# Nanobody mutations at the surface of an SCP2 domain

The target is an SCP2 sterol-binding domain-containing protein from a Pseudomonadota bacterium.

Target sequence: MMILFIIMNDRAIKFMTKPLKVIPPWMQGAGLGLFLGHVVENSPDFKERLEEIDDKYFLFVATDVEQQFYLHIKDNAIKVKLHHPDPPNVTMKGEFSILMGLMTRKVDPDTVFFSRKLEISGDTATALCFKNILDSIE

Starting nanobody, numbered sequentially rather than by an antibody scheme: QVQLQESGGGLVQAGGSLRLSCAASGSIISTNDVGWYRQAPGKEREFVAAILSSGITYYADSVKGRFTISRDNAKNTVYLQMNSLKPEDTAVYYCAVWIREDRRRLYWGQGTQVTVSS

Folding the sequences together gives this model.
């Protein structure tokens, strides 16, 4: 499921978000986790640079589909979790298409941060490192 | 080849102001994200403010409303205007730049001491 969102443009991603509202959160988390694992393994430079933000929790809030998930970045890998007892290191709020576009580099991270399409709170330093890691790929 | 020159630190009384500068050669400041960090003795280095290549700024909550980051592209210099300084602002302040030409790796200046007396 999440692979389709990576291939599609912003308009198509919004069209495809309707199924996400009816899919149980644990199933969405598992799908996203499989997808991100694939992305990391196919991007060796990205995988290596995850060490710069090691052992960090990101909370992503997809406001248009009323869903959220945690990414735990650790040991050059990304794990998706639905719950975490402590506050995340970084919170990023925005539309699902923007969040997925950022993660897949379908949108330019500089453009997304410039347009204020993301609301970022928490550890701004970690967020900026993440942005620059995404920008450095390719 | 990356050379960051920080200046403007010093001793100031609480309530006072300082302006820090971070200069670099070439277009490093104008084409990259630039940040200010600080480190008090015995503490981890913490984020203070950043200005992205796009011009967008971010501030730590502890300095919002008191500090202003700005960039002069013609002088290839980033400034941190620090107003209403408090003793807890005492730290070594570091300029940091994510250098696009080096895989957006983060480079640090030497640091400048800011001391705020009560």
């Amino acid at each position: 499921m999440m692979i389709l969102f990576i291939i599609m443009n912003d308009r198509a991603i919004k069209f495809m978000t309707k199924p996400l509202k009816v899919i149980p959160p644990w199933m969405q988390g598992a799908g996203l986790g499989l997808f991100l694992g694939h992305v990391v393994e196919n991007s060796p430079d990205f995988k290596e640079r995850l060490e710069e933000i090691d052992d960090k929790y990101f909370l992503f809030v997809a406001t248009d589909v009323e869903q959220q998930f945690y990414l735990h970045i650790k040991d050059n890998a990304i794990k998706v979790k639905l719950h975490h007892p402590d506050p995340p290191n970084v919170t990023m709020k925005g539309e699902f298409s923007i969040l997925m576009g950022l993660m897949t580099r379908k949108v330019d991270p500089d453009t997304v941060f410039f347009s204020r399409k993301l609301e970022i709170s928490g550890d701004t330093a970690t967020a900026l490192c993440f942005k620059n890691i995404l920008d450095s790929i390719e | 080849q990356v050379q960051l020159q920080e200046s403007g630190g010093g001793l100031v009384q609480a309530g006072g102001s300082l302006r820090l500068s971070c200069a670099a050669s070439g277009s490093i400041i104008s084409t990259n994200d630039v940040g200010w960090y600080r480190q008090a003795p015995g503490k981890e280095r913490e984020f203070v403010a950043a200005i992205l290549s796009s011009g967008i700024t971010y501030y730590a909550d502890s300095v919002k409303g008191r500090f202003t980051i700005s960039r002069d592209n013609a002088k290839n210099t980033v400034y941190l205007q620090m107003n209403s300084l408090k003793p807890e602002d005492t730290a070594v302040y570091y300029c940091a730049v994510w250098i696009r030409e080096d895989r957006r790796r983060l480079y640090w200046g030497q640091g400048t001491q800011v001391t705020v007396s009560s």

Every structure here is computed, and every effect comes from comparing predicted interfaces rather than from measurement.

## The CDR3 arginines

The first mutant is Arg103Trp, with the starting nanobody as the reference. Binder Arg103 lies against target Asp45, forms a salt bridge with it, and makes a backbone hydrogen bond to target Arg49. The mutation is annotated as strongly affinity-reducing in the prediction. The mutant cannot be placed reliably on the target, plausibly because a bulky, neutral indole cannot replace the charge pair.

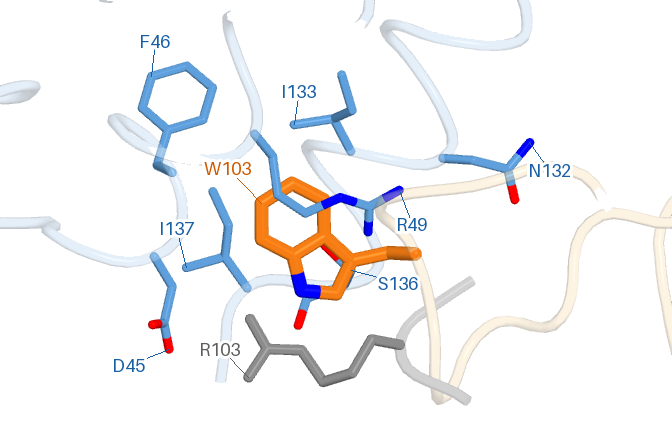
Arg103Trp overlaid on the reference pose, with the old side chain gray, the new one orange, and target residues including Asp45 and Arg49 blue. The close-ups each come from a single predicted structure, whose polar contacts are dashed; the text counts only contacts that most of the models share.

Arg104Thr changes the next binder residue. Arg104 forms salt bridges with target Asp110 and Asp135, hydrogen-bonds to target Asn132, and makes a backbone hydrogen bond to target Arg49. It also touches target Ser136 and sits near the like charge of target Lys131. Predicted affinity decreases sharply from the reference. No dependable binding geometry emerges, and threonine is probably too short, as well as uncharged, to link the acidic residues.

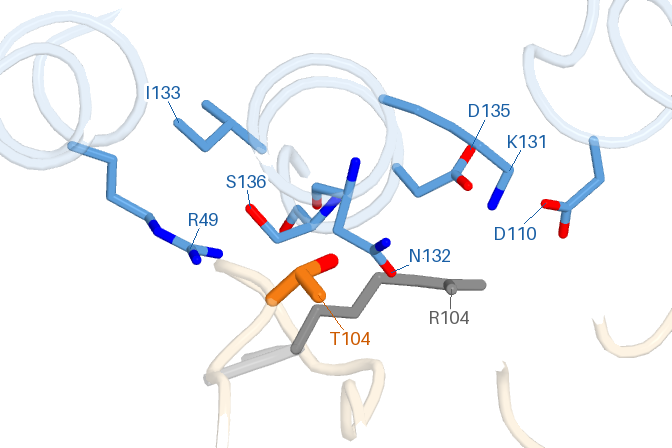
Arg104Thr overlaid on the reference pose near target Asp110, Asn132 and Asp135.

Arg100Thr replaces a CDR3 arginine that only grazes target Asp110. The resulting nanobody is predicted to bind about as tightly as the reference, and the mutation is not kept. Thr100 makes no lasting contact, and binder Ser54 loses touch with target Phe114. Neither original contact seems to contribute much in this design.

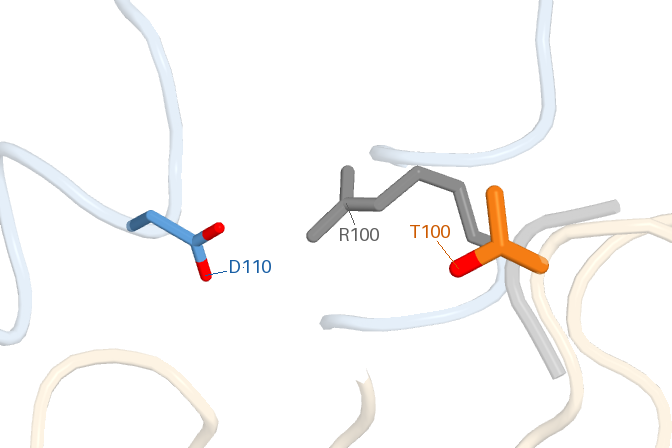
Arg100Thr beside target Asp110.

## Around target Leu128, Asn132 and Arg49

Asp33Phe alters CDR1, where the aspartate forms a salt bridge with target Lys131 and a hydrogen bond with target Asn132, close to the like charge of target Asp110. Modelled target engagement is greatly reduced relative to the reference. The mutant's placement is uncertain. Any relief of repulsion is apparently outweighed by putting a large nonpolar ring among polar partners.

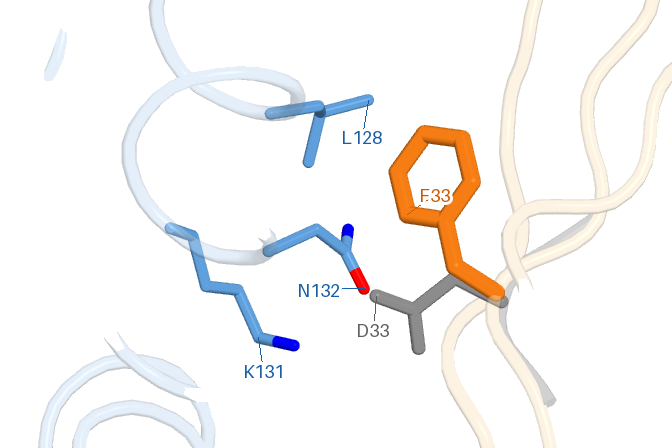
Asp33Phe overlaid on the reference pose near target Leu128, Lys131 and Asn132.

Ala50Tyr enlarges a CDR2 residue that brushes target Leu128. The prediction suggests that this makes the nanobody a less potent binder than the reference. No trustworthy contacts can be assigned, but the ring may need more room than this position offers.

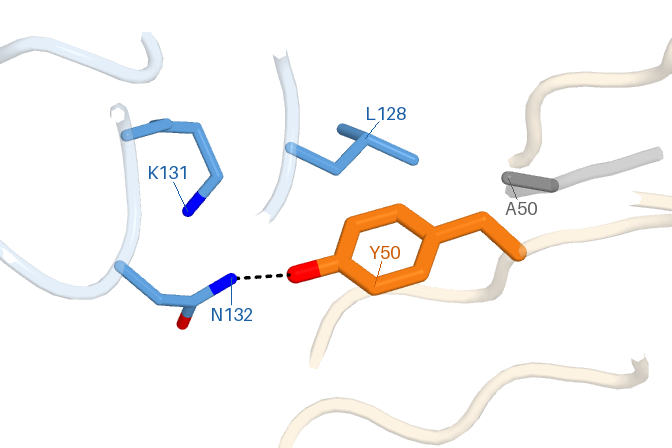
Ala50Tyr with target Leu128, Lys131 and Asn132.

Arg105Leu removes a CDR3 charge that has only marginal contact with target Arg49. As a result, much of the predicted affinity is lost. The complex is poorly defined, and so faint an original contact does not explain the size of the effect.

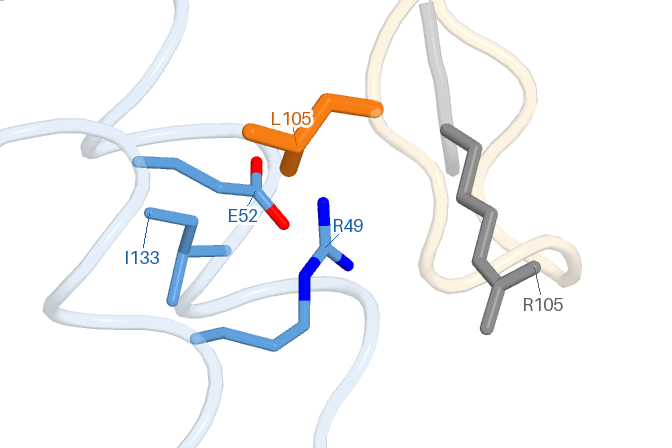
Arg105Leu overlaid on the reference pose near target Arg49, Glu52 and Ile133.

Trp98Leu replaces the CDR3 indole that rests against target Leu128 and Asn132. The computed annotation is strongly affinity-reducing. The mutant has no well-defined position on the target. Leucine is also hydrophobic, so the breadth and flat shape of the ring probably matter.

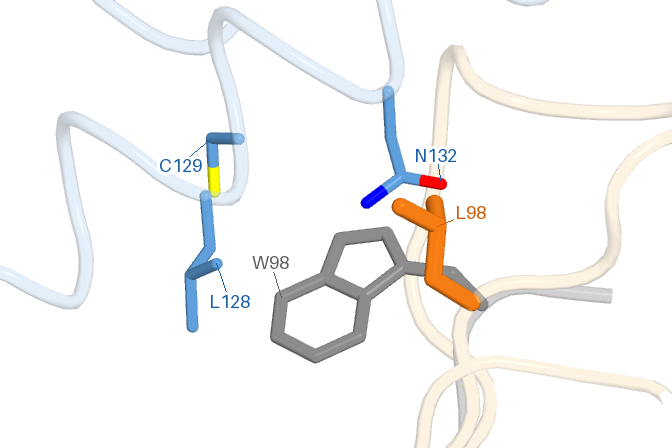
Trp98Leu overlaid on the reference pose near target Leu128, Cys129 and Asn132.

## CDR2 and CDR3 along the target helix from Thr124 to Asp135

Tyr58Asn shortens a CDR2 side chain that leans on target Thr124 and Leu128. With the starting nanobody still the reference, predicted affinity increases. Asn58 hydrogen-bonds to target Thr124 and contacts target Phe114, which binder Ser54 no longer touches. A smaller side chain may fit better between these target residues. This mutant becomes the reference.

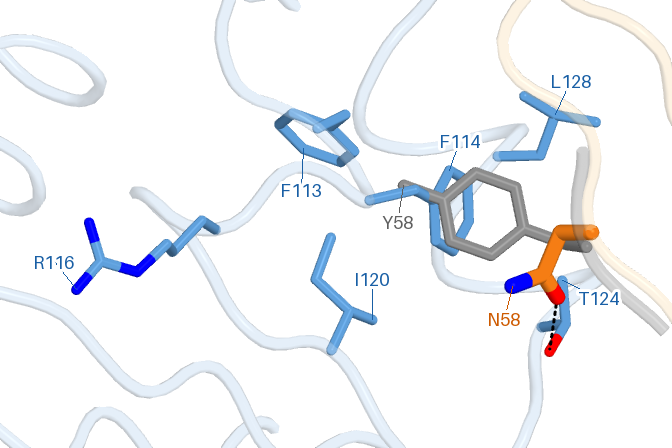
Tyr58Asn with target Phe114, Thr124 and Leu128.

Trp98Gln puts a flexible amide where the binder's indole meets target Leu128 and Asn132. The resulting nanobody is predicted to be a far looser binder than the reference. Its orientation is unresolved. Glutamine can donate a hydrogen bond as tryptophan can, but like leucine it lacks the broad ring that this surface seems to need.

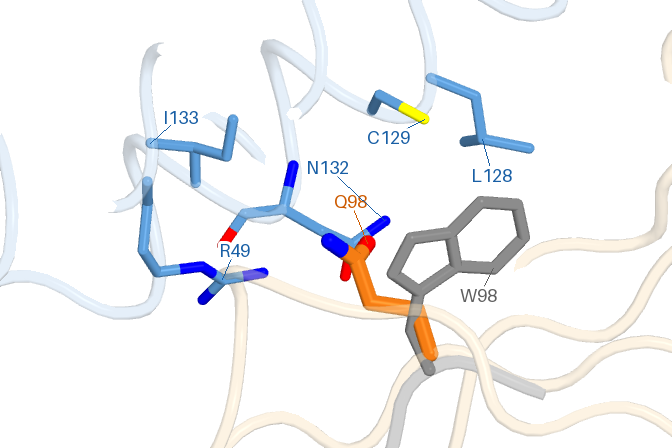
Trp98Gln overlaid on the reference pose near target Leu128, Cys129 and Asn132.

Ala50Gly removes the CDR2 methyl group that lightly contacts target Leu128. Computed engagement of the target falls far below that of the reference. No reliable complex is obtained. Glycine may leave a gap or loosen the backbone, and together with the tyrosine result this suggests a narrow size preference.

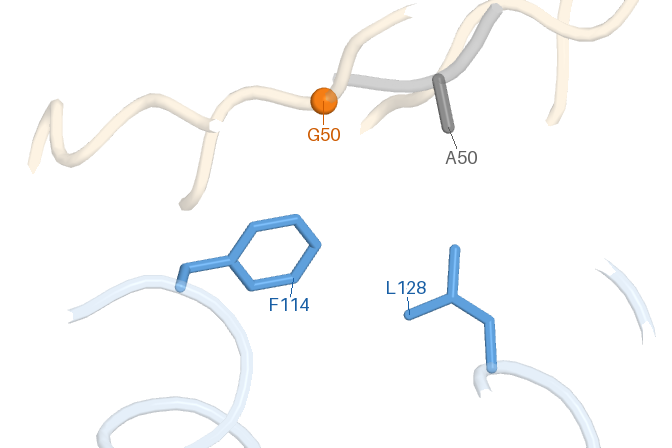
Ala50Gly with target Phe114 and Leu128.

Arg104Phe places an aromatic ring where the binder's arginine reaches target Asp110, Asn132 and Asp135. The mutation is expected to render the nanobody much less potent at binding than the reference. The binding geometry is again uncertain, and bulk appears to be no substitute for charge and hydrogen bonds.

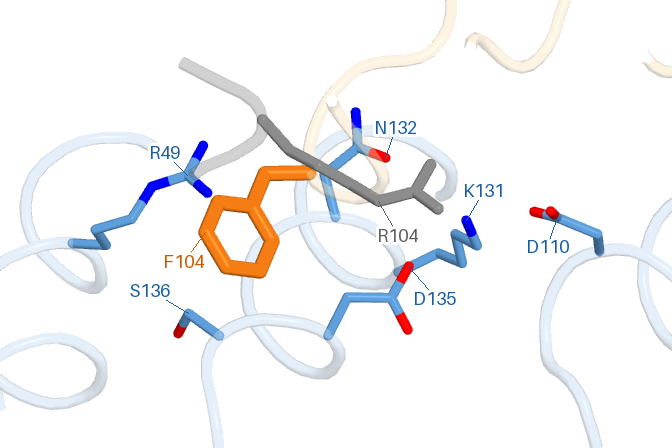
Arg104Phe with target Asp110, Asn132 and Asp135.

Ile99Val trims a carbon from a CDR3 residue with no persistent target contact. As a result, a large amount of predicted affinity is gained. Val99 makes no persistent contact either, and binder framework residue Tyr37 stops touching target Ala125. The contacts do not explain the gain, though an effect on loop shape is possible. The reference now carries Asn58 and Val99.

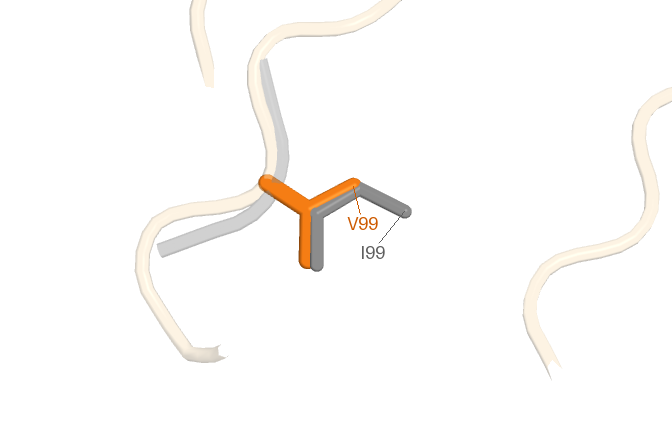
Ile99Val, with no target residue near enough to be drawn.

Asn58Leu exchanges the CDR2 amide, which in the current reference rests against target Phe114 and Thr124, for a hydrocarbon of similar size. The prediction marks this as strongly affinity-enhancing. Leu58 touches the same partners, and its nonpolar surface probably suits the phenyl ring and the threonine methyl better. Leu58 is carried forward with Val99 as the reference.

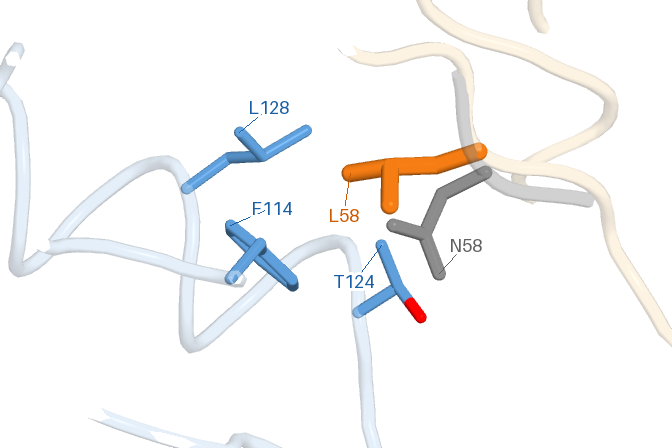
Asn58Leu with target Phe114, Thr124 and Leu128.

## CDR3 against the target's aspartates and Asn132

Arg103Thr shortens the binder residue that pairs with target Asp45 and makes a backbone hydrogen bond to target Arg49. Modelled affinity decreases steeply from the reference. Thr103 keeps the backbone bond but loses the salt bridge. As with tryptophan, the missing charge pair is the likely cause.

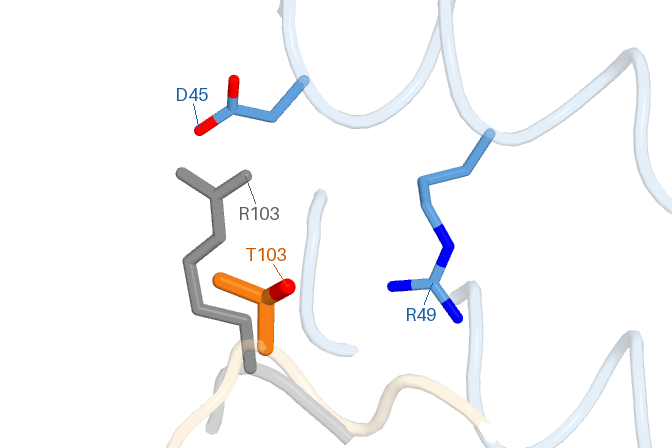
Arg103Thr with target Asp45 and Arg49.

Arg104Asn substitutes a neutral amide for the binder's charged link to target Asp110 and Asp135. The resulting nanobody is predicted to bind more loosely than the reference. Asn104 hydrogen-bonds to target Asn132 and Asp135 and keeps the backbone bond to target Arg49, while binder Phe47 gains contact with target Ala125. The hydrogen bonds seem to compensate only partly for the lost salt bridges.

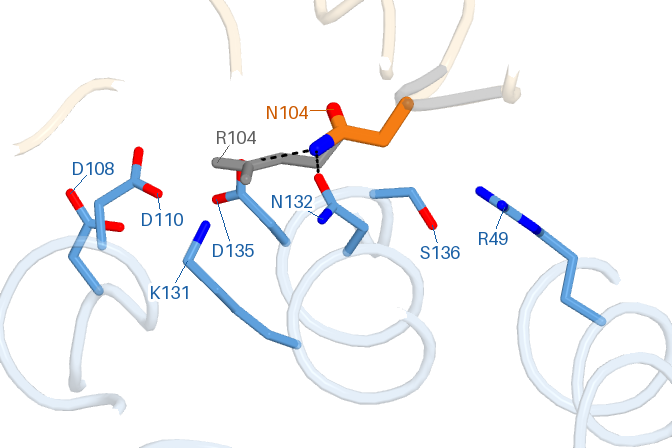
Arg104Asn with target Arg49, Asp110, Asn132 and Asp135.

Arg104Val puts a short, branched hydrocarbon in place of the same arginine, with its bonds to target Arg49, Asp110, Asn132 and Asp135. Predicted target engagement is much reduced relative to the reference. The nanobody shifts, leaving Val104 against target Asn132 and Ile133. Binder Tyr37 gains hydrogen bonds to target Thr124 and the backbone of target Ala125, but binder Leu52, Leu58 and Trp98 part from target Phe114, Thr124 and Asn132, respectively. This suggests that the arginine helps hold the whole interface in register.

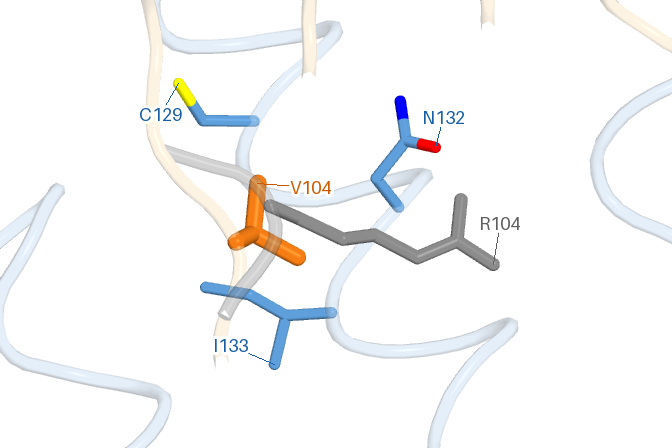
Arg104Val near target Cys129, Asn132 and Ile133, with the reference binder overlaid on the mutant's pose.

Trp98Asn sets a small polar residue where the binder's indole covers target Leu128 and Asn132. By prediction, this leaves the nanobody far less potent at binding than the reference. It finds no convincing placement, consistent with the need for a large ring inferred from leucine and glutamine.

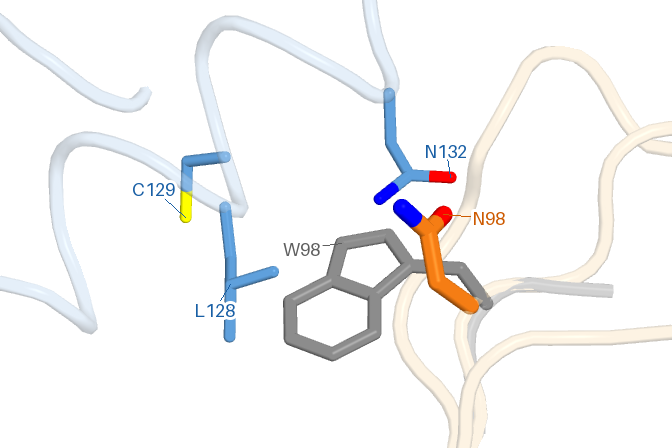
Trp98Asn overlaid on the reference pose near target Leu128, Cys129 and Asn132.

Arg104Leu keeps some of the binder side chain's length but removes the charged tip that meets target Asp110 and Asp135. As a result, a great deal of computed affinity is lost. Leu104 retains the backbone bond to target Arg49 and lies against target Asn132, Asp135 and Ser136. Binder Arg100 gains a salt bridge to target Asp135, and binder Phe47 gains contact with target Ala125. These apparently cannot replace the polar network of Arg104.

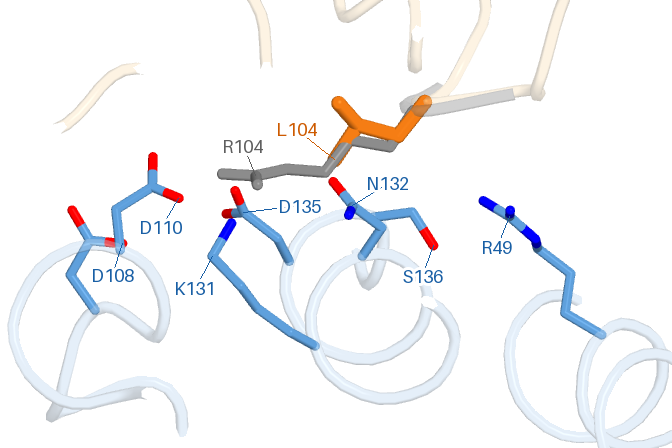
Arg104Leu with target Arg49, Asp110, Asn132, Asp135 and Ser136.

## The whole interface

The best design differs from the start by Tyr58Leu and Ile99Val. It is predicted to bind far better, and its interface is modelled with confidence.

Final sequence: QVQLQESGGGLVQAGGSLRLSCAASGSIISTNDVGWYRQAPGKEREFVAAILSSGITLYADSVKGRFTISRDNAKNTVYLQMNSLKPEDTAVYYCAVWVREDRRRLYWGQGTQVTVSS

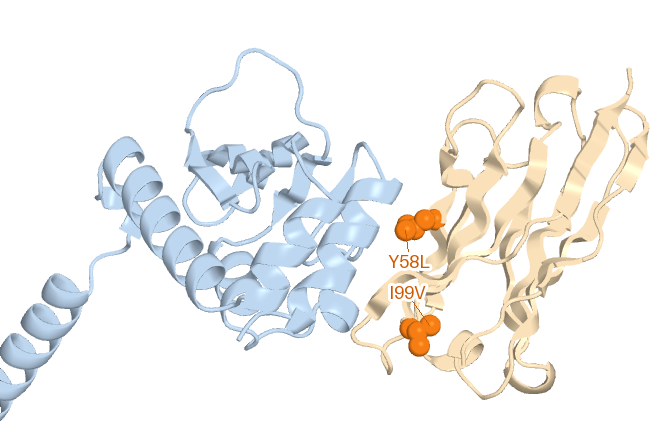
The final complex, with the target pale blue, the binder pale orange, and binder Leu58 and Val99 as orange spheres.

The predictions favor a binder that matches this target's charges. Binder Arg103 pairs with target Asp45, binder Arg104 links target Asp110, Asn132 and Asp135, and binder Asp33 meets target Lys131 and Asn132. Binder Arg100 also pairs with target Asp110 in the final design, although it is dispensable in the starting one.

Beside this polar network, they favor the broad ring of binder Trp98 over target Leu128 and Asn132. Binder position 58 does best with a medium-sized hydrophobic residue, leucine, which joins binder Leu52 and Ile56 around target Phe114 and binder Phe47 at target Thr124. They also prefer alanine at binder position 50, valine at 99 and arginine at 105, so a residue with little direct contact can still matter.

The changes they disfavor are neutral replacements for Arg103 or Arg104, smaller side chains in place of Trp98, phenylalanine at 33, leucine at 105, and either tyrosine or glycine at 50.